# A minibinder on the helical face of chorismate mutase

The surface this binder covers on bacterial chorismate mutase is largely helical, with a patch of phenylalanines and aliphatic side chains bordered by charged residues and histidines. The binder, an 80-residue miniprotein, meets it with two helices and a loop. All structures and binding outcomes here are computed rather than measured, so experiments could tell a different story.

Target sequence: MTDDTLARYRQSIDNIDAALVFLLAERFKVTQAVGRYKAEAQLPPADPAREERQIARLRELAAQADLDPDFSEAFLRFIIDEVIRHHERAR

Starting binder: GLSPAERRRARRAARSLTQLFESSFQVRELFEGGPFTPEEKEAFFRRARAAFRKAYVDSGKMTQALFDRVAARFRRRMNQ

In silico complex, binder last:
């Protein structure tokens, strides 16, 4: 009976990990599409004011989820950069 | 020394930084698959240390000395 409980927890962790991978991959695909659109529309590649708003929203979401906002911001920034590096290296 | 309140803040920051290193390495393993070579681990560590120093030391959340101790401990565990 305890074996079934541990197995359920492990399955939940596996499902969460899979969701995390798919969400980060989808986020990467969307940001690539935005970059292509900005190039075609002759828009600037960076928007610091938008980036500030995105960070503020993320920190608020982290607090609502009982995560340290500093941890969550540092984690997300770093992981996004690592995903980009991974895809660029795979080319 | 540090007051009891200052020690508690330092311990919380150290735990947070430890979790940041460990979670970042774990997520990278999900994307890239292991096992990583020693060179890949060291390159990851250098990038992570640079990024996390900004978030924790430059922000005033912890001292450079404490940051270095936490980072060194993670590096040892990563290489085990």
């Amino acid at each position: 009976m305890t074996d079934d409980t541990l197995a359920r927890y492990r399955q939940s962790i596996d499902n969460i990990d899979a969701a995390l991978v798919f969400l980060l991959a989808e986020r990467f695909k969307v940001t690539q599409a935005v970059g292509r659109y900005k190039a075609e529309a002759q828009l600037p590649p960076a928007d610091p004011a938008r980036e500030e708003r995105q960070i503020a929203r993320l920190r608020e979401l982290a607090a609502q989820a009982d995560l340290d906002p500093d941890f969550s911001e540092a984690f997300l920034r770093f992981i996004i950069d690592e995903v980009i590096r991974h895809h660029e290296r795979a080319r | 020394g540090l007051s009891p309140a200052e020690r508690r803040r330092a311990r919380r920051a150290a735990r947070s930084l430890t979790q940041l290193f460990e979670s970042s390495f774990q997520v990278r393993e999900l994307f890239e698959g292991g096992p990583f070579t020693p060179e890949e681990k060291e390159a990851f560590f250098r990038r992570a240390r640079a990024a996390f120093r900004k978030a924790y030391v430059d922000s005033g959340k912890m001292t450079q000395a404490l940051f270095d101790r936490v980072a060194a401990r993670f590096r040892r565990r990563m290489n085990q």

Each design is made from the incumbent, the best binder so far, and compared with it. Changes always refer to the binder, and the starting sequence is the first incumbent.

## The phenylalanine patch and its borders

Design 1 is L20F+K61E. Binder Leu20, in helix 1, rests against target Phe71, Ala74 and Phe75, while the binder's loop residue Lys61 forms salt bridges with target Asp68 and Asp70. What happens to binding with these changes?

Result: Predicted binding gets much weaker, and no reliable bound arrangement emerges. The ring may crowd the leucine's site, and the aspartates may repel glutamate; either could be responsible.

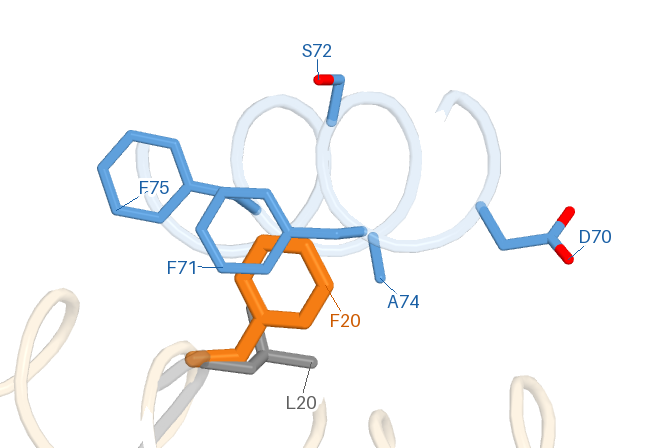
L20F overlaid on the incumbent's pose near target Phe71, Ala74 and Phe75, with the old side chain gray, the new one orange and target residues blue. Here and below, any dashes link polar atoms that lie close in one sampled model; the text counts only contacts that most of the models share.

Design 2, L20S+Y56W, replaces the same leucine along with binder Tyr56, a helix 2 residue that grazes target Phe71. Does it bind better or worse than the incumbent?

Result: Far worse, by prediction, with no dependable placement on the target. Serine probably leaves the hydrophobic patch poorly covered, though the bulky tryptophan may contribute.

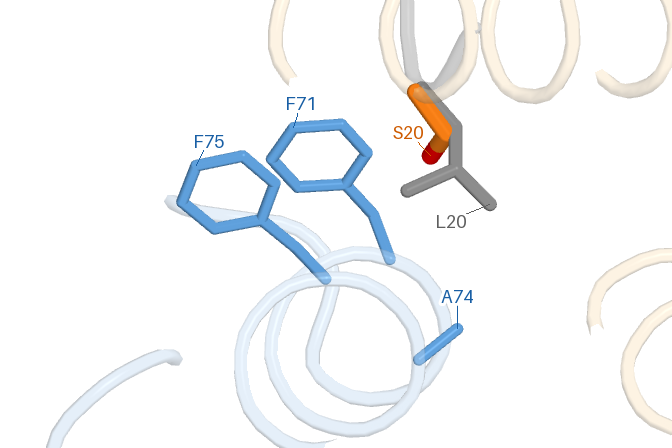
L20S overlaid on the incumbent's pose beside target Phe71, Ala74 and Phe75.

Design 3 is L30R+F44N. Binder Leu30, in helix 1, lies against target Asp17, and binder Phe44, in helix 2, meets target Phe78. Does this pair cost any binding?

Result: Yes, the predicted loss is large, and the binder's position becomes uncertain. Arginine could in principle pair with the aspartate, making the removal of an aromatic contact the likelier cause.

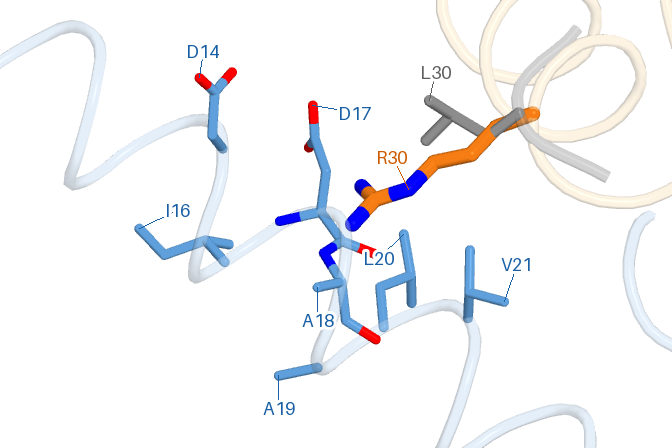
L30R overlaid on the incumbent's pose near target Asp17, Leu20 and Val21.

Design 4, R47N+A51W, alters helix 2. Binder Arg47 forms a salt bridge with target Glu82 and lies against target Arg85 despite their like charges; binder Ala51 just reaches target Phe78. Is this design at least as good as the incumbent?

Result: No, it is predicted to fall far short and gives no convincing complex. Asparagine cannot keep the salt bridge, and tryptophan may not fit the alanine's space.

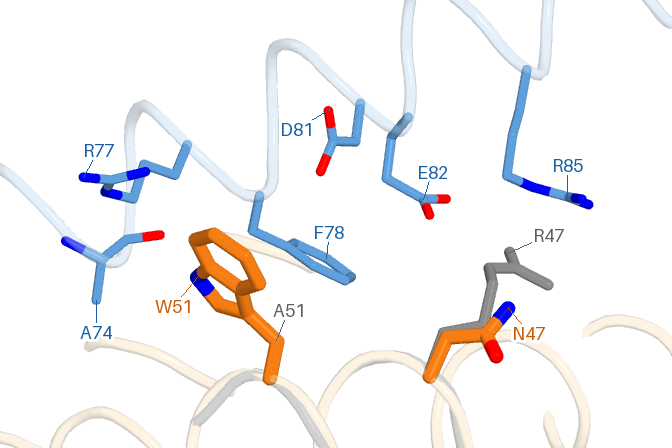
R47N+A51W overlaid on the incumbent's pose near target Phe78, Glu82 and Arg85.

Design 5, A48N+A51W, pairs that tryptophan with a change at binder Ala48, which sits against target Phe78. Will it engage the target more strongly?

Result: No, much less strongly in the model, which cannot place it reliably. Both larger residues may crowd target Phe78, but their effects cannot be separated.

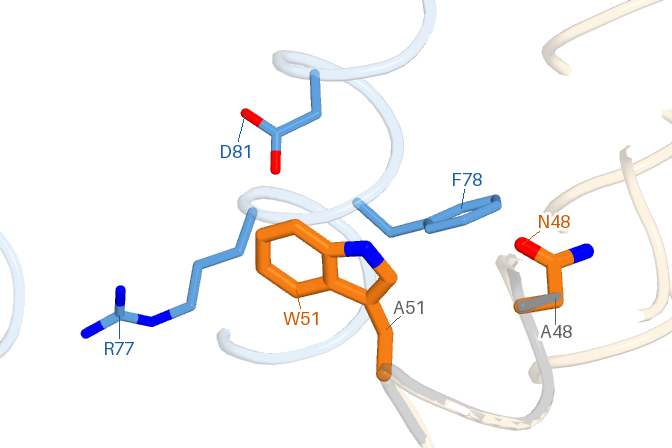
A48N+A51W overlaid on the incumbent's pose near target Arg77, Phe78 and Asp81.

Design 6, R47Y, changes only the arginine facing target Glu82 and Arg85. What happens to binding with tyrosine there?

Result: It is predicted to weaken sharply, leaving no clear binding geometry. A neutral ring presumably cannot replace the charge pairing with target Glu82.

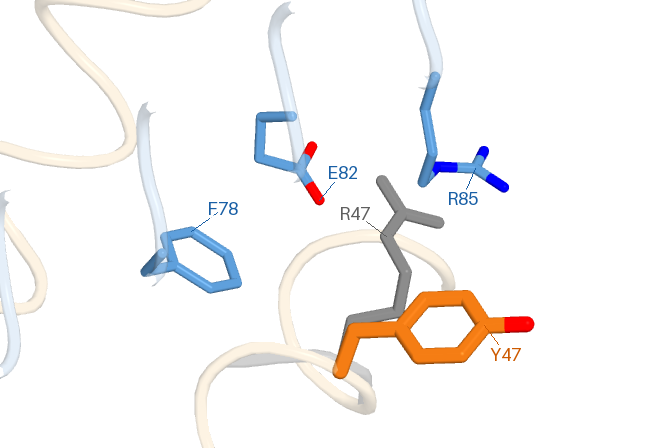
R47Y overlaid on the incumbent's pose beside target Phe78, Glu82 and Arg85.

Design 7, L20I, exchanges the leucine touching target Phe71, Ala74 and Phe75 for its isomer. Does that leave binding better or worse?

Result: Far worse in the prediction, with no trustworthy complex. Isoleucine is similarly hydrophobic but branches nearer the backbone, suggesting that this site depends on leucine's shape.

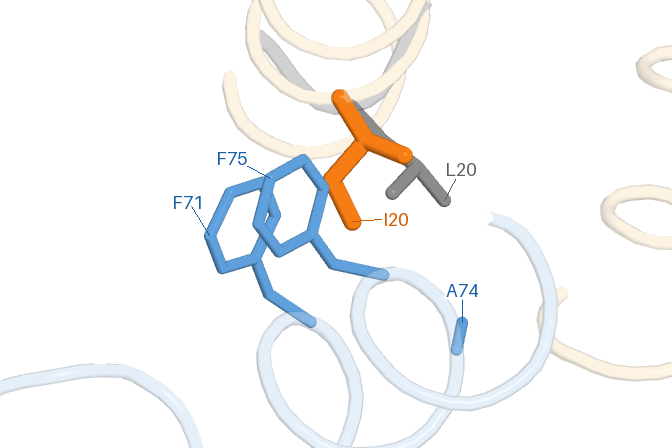
L20I overlaid on the incumbent's pose against target Phe71, Ala74 and Phe75.

Design 8 is F52N+A55L. In binder helix 2, Phe52 contacts target Phe78, and Ala55 brushes target Ala74. Is there a cost in binding?

Result: Yes, a heavy predicted cost, and the docking is unresolved. Losing the ring probably uncovers part of target Phe78, although the added leucine could also interfere.

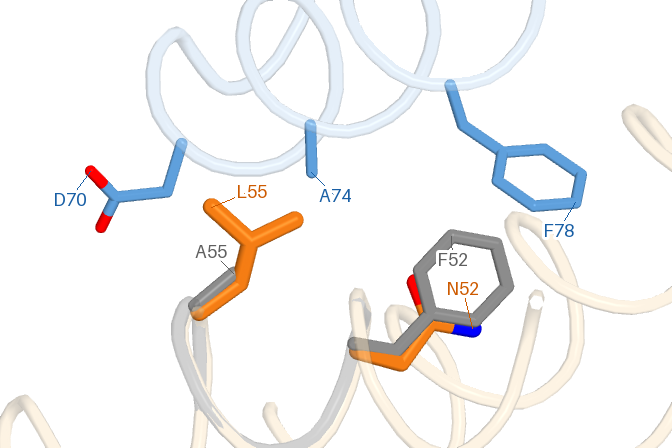
F52N+A55L overlaid on the incumbent's pose near target Asp70, Ala74 and Phe78.

## Around target Glu82

Design 9, R47K, keeps a positive charge at the position that pairs with target Glu82. Does it at least match the incumbent?

Result: No, predicted binding falls far below it, without a well-defined complex. Charge alone seems insufficient; arginine's reach and flat, hydrogen-bonding guanidinium group may both matter.

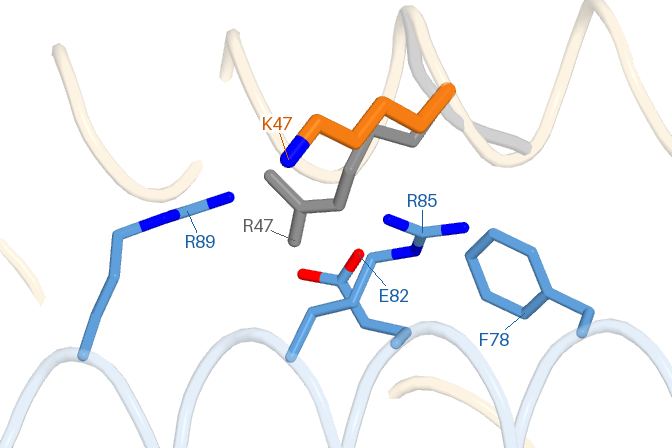
R47K with target Phe78, Glu82, Arg85 and Arg89.

Design 10 is R28A. Binder Arg28, in helix 1, also forms a salt bridge with target Glu82 and sits close to target Arg89. Will alanine let the binder engage more strongly?

Result: Yes, much more strongly by prediction, and this becomes the incumbent. Binder Ala28 only skims target Ile79, so the gain probably comes from relieving crowding or repulsion by target Arg89. A residue can form a salt bridge and still be a net burden.

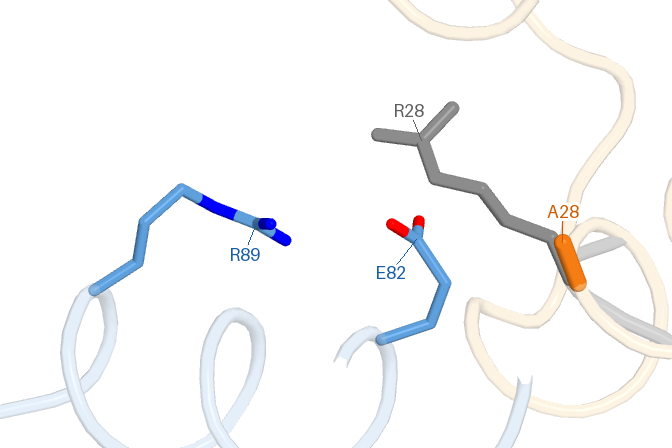
R28A with target Glu82 and Arg89.

## Along binder helix 1

Design 11 is L30H. In the incumbent, binder Leu30 touches target Asp17 and Val21. What does histidine do to binding?

Result: Very little; predicted binding is roughly unchanged, and the incumbent stays. Binder His30 keeps the same partners, suggesting that this position tolerates some polarity.

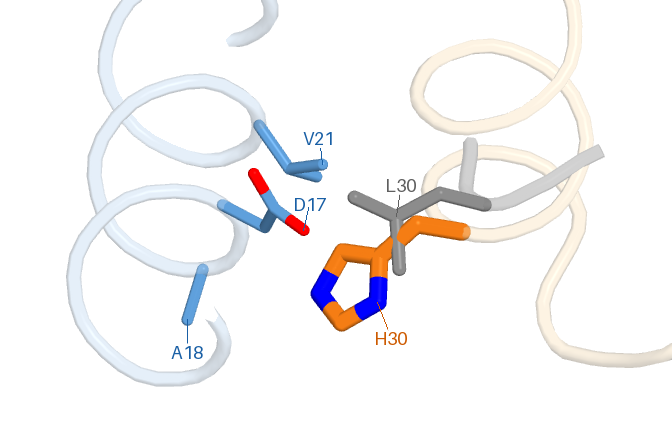
L30H with target Asp17, Ala18 and Val21.

Design 12 is S24M+F31I. Binder Ser24 nestles against target Phe75 and Phe78, while binder Phe31 contacts target Val21, Leu24, Val83 and His86. Is binding better or worse?

Result: Far worse in the model, which finds no secure placement. Methionine may be too large for the serine's space, or isoleucine may cover too little of the ring's site.

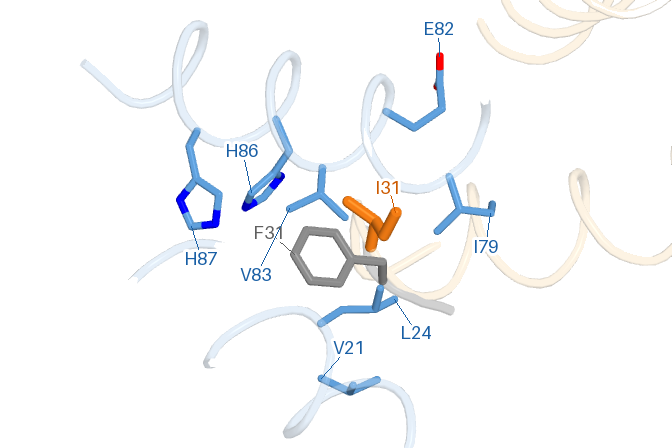
F31I overlaid on the incumbent's pose near target Val21, Leu24, Val83 and His86.

Design 13, S16R+F31I, combines the same isoleucine with a change at binder Ser16, which hydrogen-bonds to target Asp68. Does this combination cost any binding?

Result: No, it gains predicted binding, and both changes carry forward. Binder Arg16 lies against target Asp68 and forms a salt bridge with it, plausibly explaining the gain, though it is not tested alone. Binder Ile31 keeps the ring's partners except target Val21, and binder Lys61 loses its salt bridge to target Asp70. Since isoleucine is tolerated here, S24M becomes the main suspect in design 12.

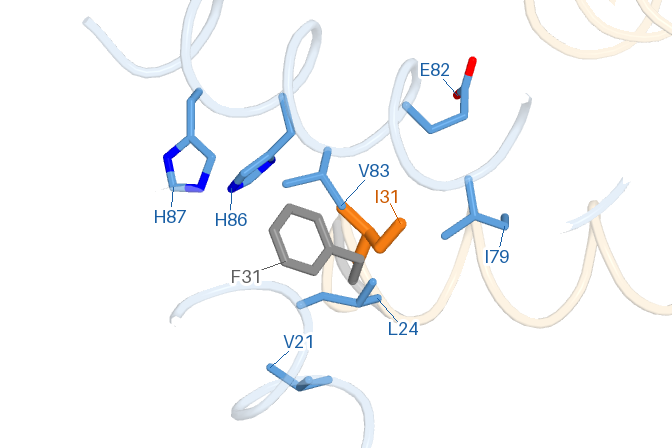
F31I with target Val21, Leu24, Val83 and His86.

## The target helix from Phe78 to Arg89 and its neighbors

Design 14 is A28I+K61R. Binder Ala28 lightly contacts target Ile79 and Glu82, and binder Lys61 rests against target Asp70. Does this design clear the incumbent's bar?

Result: No, it is predicted to fall short. Binder Ile28 presses against target Ile79 and Glu82, and binder Arg61 forms a salt bridge with target Asp70 but approaches target Arg59. Binder Glu32 gains a salt bridge to target Arg85 while nearing the like-charged target Glu82. Target His86 loses its contact with binder Ile31 and its hydrogen bond to binder Glu32. These losses and repulsions may outweigh the added contacts.

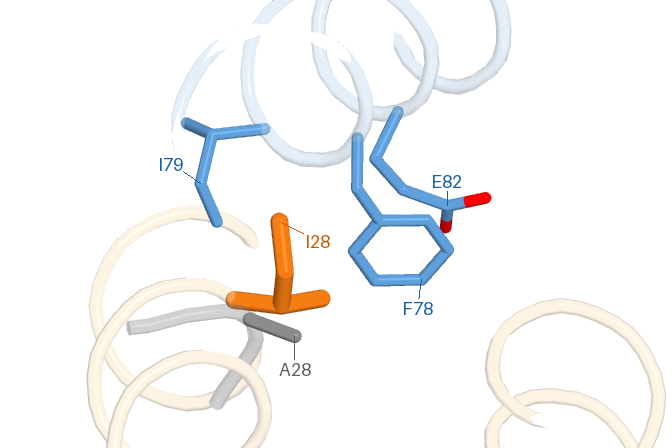
A28I with target Phe78, Ile79 and Glu82.

Design 15, R47Q, puts a neutral amide in place of the arginine that pairs with target Glu82 and adjoins target Arg85. Will the binder engage more strongly?

Result: No, modelled binding is much weaker. Binder Gln47 touches target Phe78 and Arg85 and hydrogen-bonds to the latter, and binder Lys61 regains its salt bridge to target Asp70. However, target Glu82 loses its positive partner and now has binder Glu32 nearby, which probably costs more.

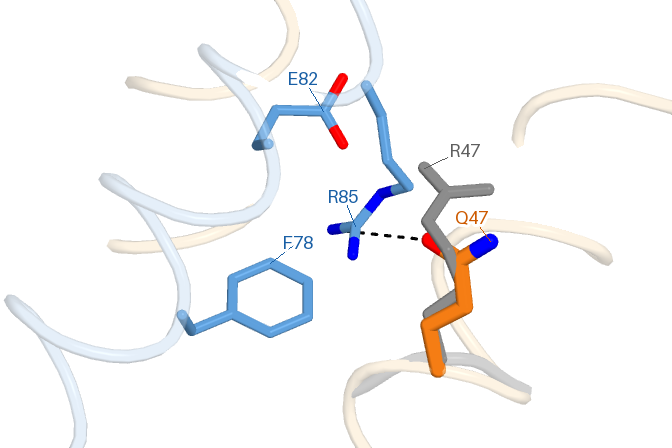
R47Q with target Phe78, Glu82 and Arg85.

Design 16 is L30E+E32P. Binder Leu30 touches target Asp17; binder Glu32 lies against target His86, hydrogen-bonds to it and forms a salt bridge with target Arg89. How does binding respond?

Result: It is predicted to drop steeply, with no reliable bound structure. Target Asp17 may repel the new glutamate, while proline removes the polar side chain and may distort helix 1.

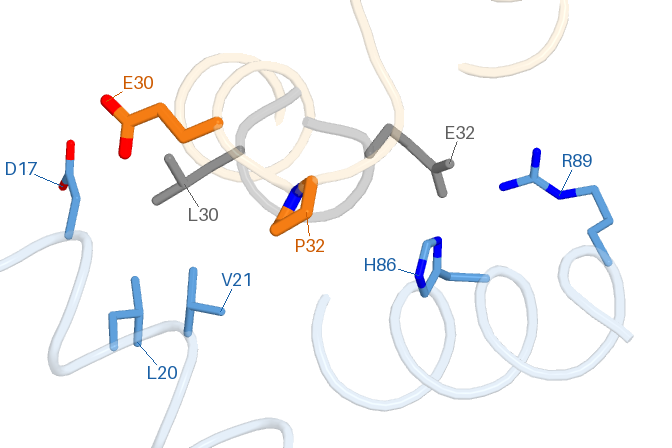
L30E+E32P overlaid on the incumbent's pose near target Asp17, His86 and Arg89.

Design 17 is A28S+F44I. Binder Ala28 grazes target Ile79 and Glu82, and binder Phe44 leans on target Phe78. Does binding come out better or worse?

Result: Far worse, as computed. Binder Ser28 only brushes target Phe78 and Glu82, binder Ile44 makes no lasting contact, and binder Val27 loses touch with target Leu20. As in design 3, the missing ring is a likely cause, but neither design isolates it.

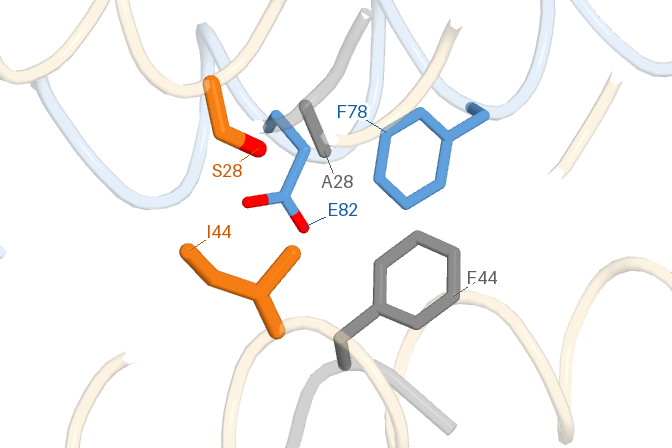
A28S+F44I with target Phe78 and Glu82.

Design 18 is Q19N+I31Y. In binder helix 1, Gln19 just reaches target Phe71, and Ile31 contacts target Leu24, Val83 and His86. Do these changes sacrifice any binding?

Result: No, predicted binding improves, and both are kept. Binder Tyr31 retains those partners, adds target Val21, Ala25 and His87, and hydrogen-bonds to that histidine. Binder Asn19 still only grazes target Phe71, so tyrosine is the likelier contributor, although the changes are not tested separately.

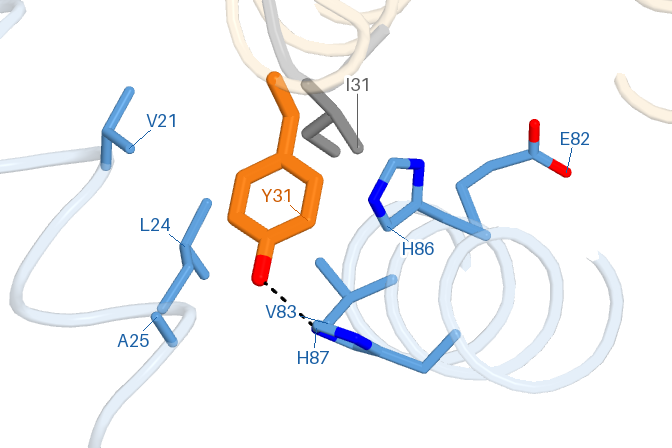
I31Y with target Val21, Leu24, Ala25, Val83, His86 and His87.

## The whole interface

Design 18 is the best overall. It differs from the start by S16R+Q19N+R28A+F31Y and is predicted to bind far better, with a confidently modelled interface.

Final binder: GLSPAERRRARRAARRLTNLFESSFQVAELYEGGPFTPEEKEAFFRRARAAFRKAYVDSGKMTQALFDRVAARFRRRMNQ

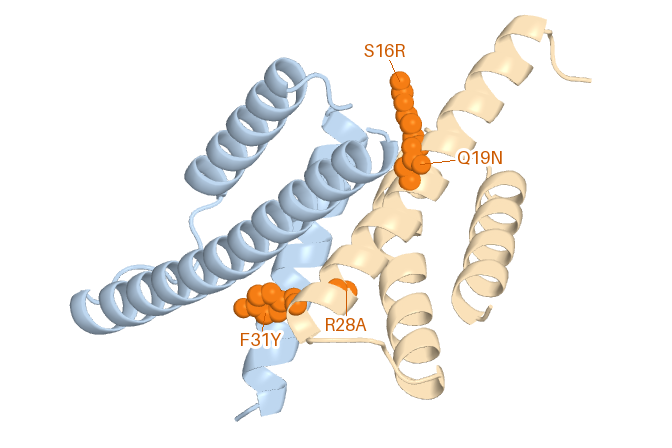
The final complex, with the target pale blue, the binder pale orange and side chains that differ from the start as orange spheres.

The predictions favor a closely fitted hydrophobic center. Binder position 20 calls for leucine against target Phe71, Ala74 and Phe75. Around target Phe78, the preferred arrangement combines aromatic binder residues, Phe44 and Phe52, with small ones, Ser24, Ala48 and Ala51, though this evidence comes from paired changes. Binder Ser23 and Val27 also cover target Phe75 but are never varied. At binder position 31, the best design has tyrosine, whose ring spans target helices and whose hydroxyl can bond to target His87.

At the rim, the predictions favor arginine specifically at binder position 47, facing target Glu82, and a small alanine at binder position 28. The best design also pairs binder Arg16 with target Asp68 and binder Glu32 with target His86 and Arg89, while binder position 30 accepts leucine or histidine. The changes to avoid, by these predictions, are those that reshape binder Leu20, replace binder Arg47, strip rings from or add bulk around target Phe78, or restore arginine at binder position 28. An acid facing target Asp17 combined with proline in helix 1 is also disfavored.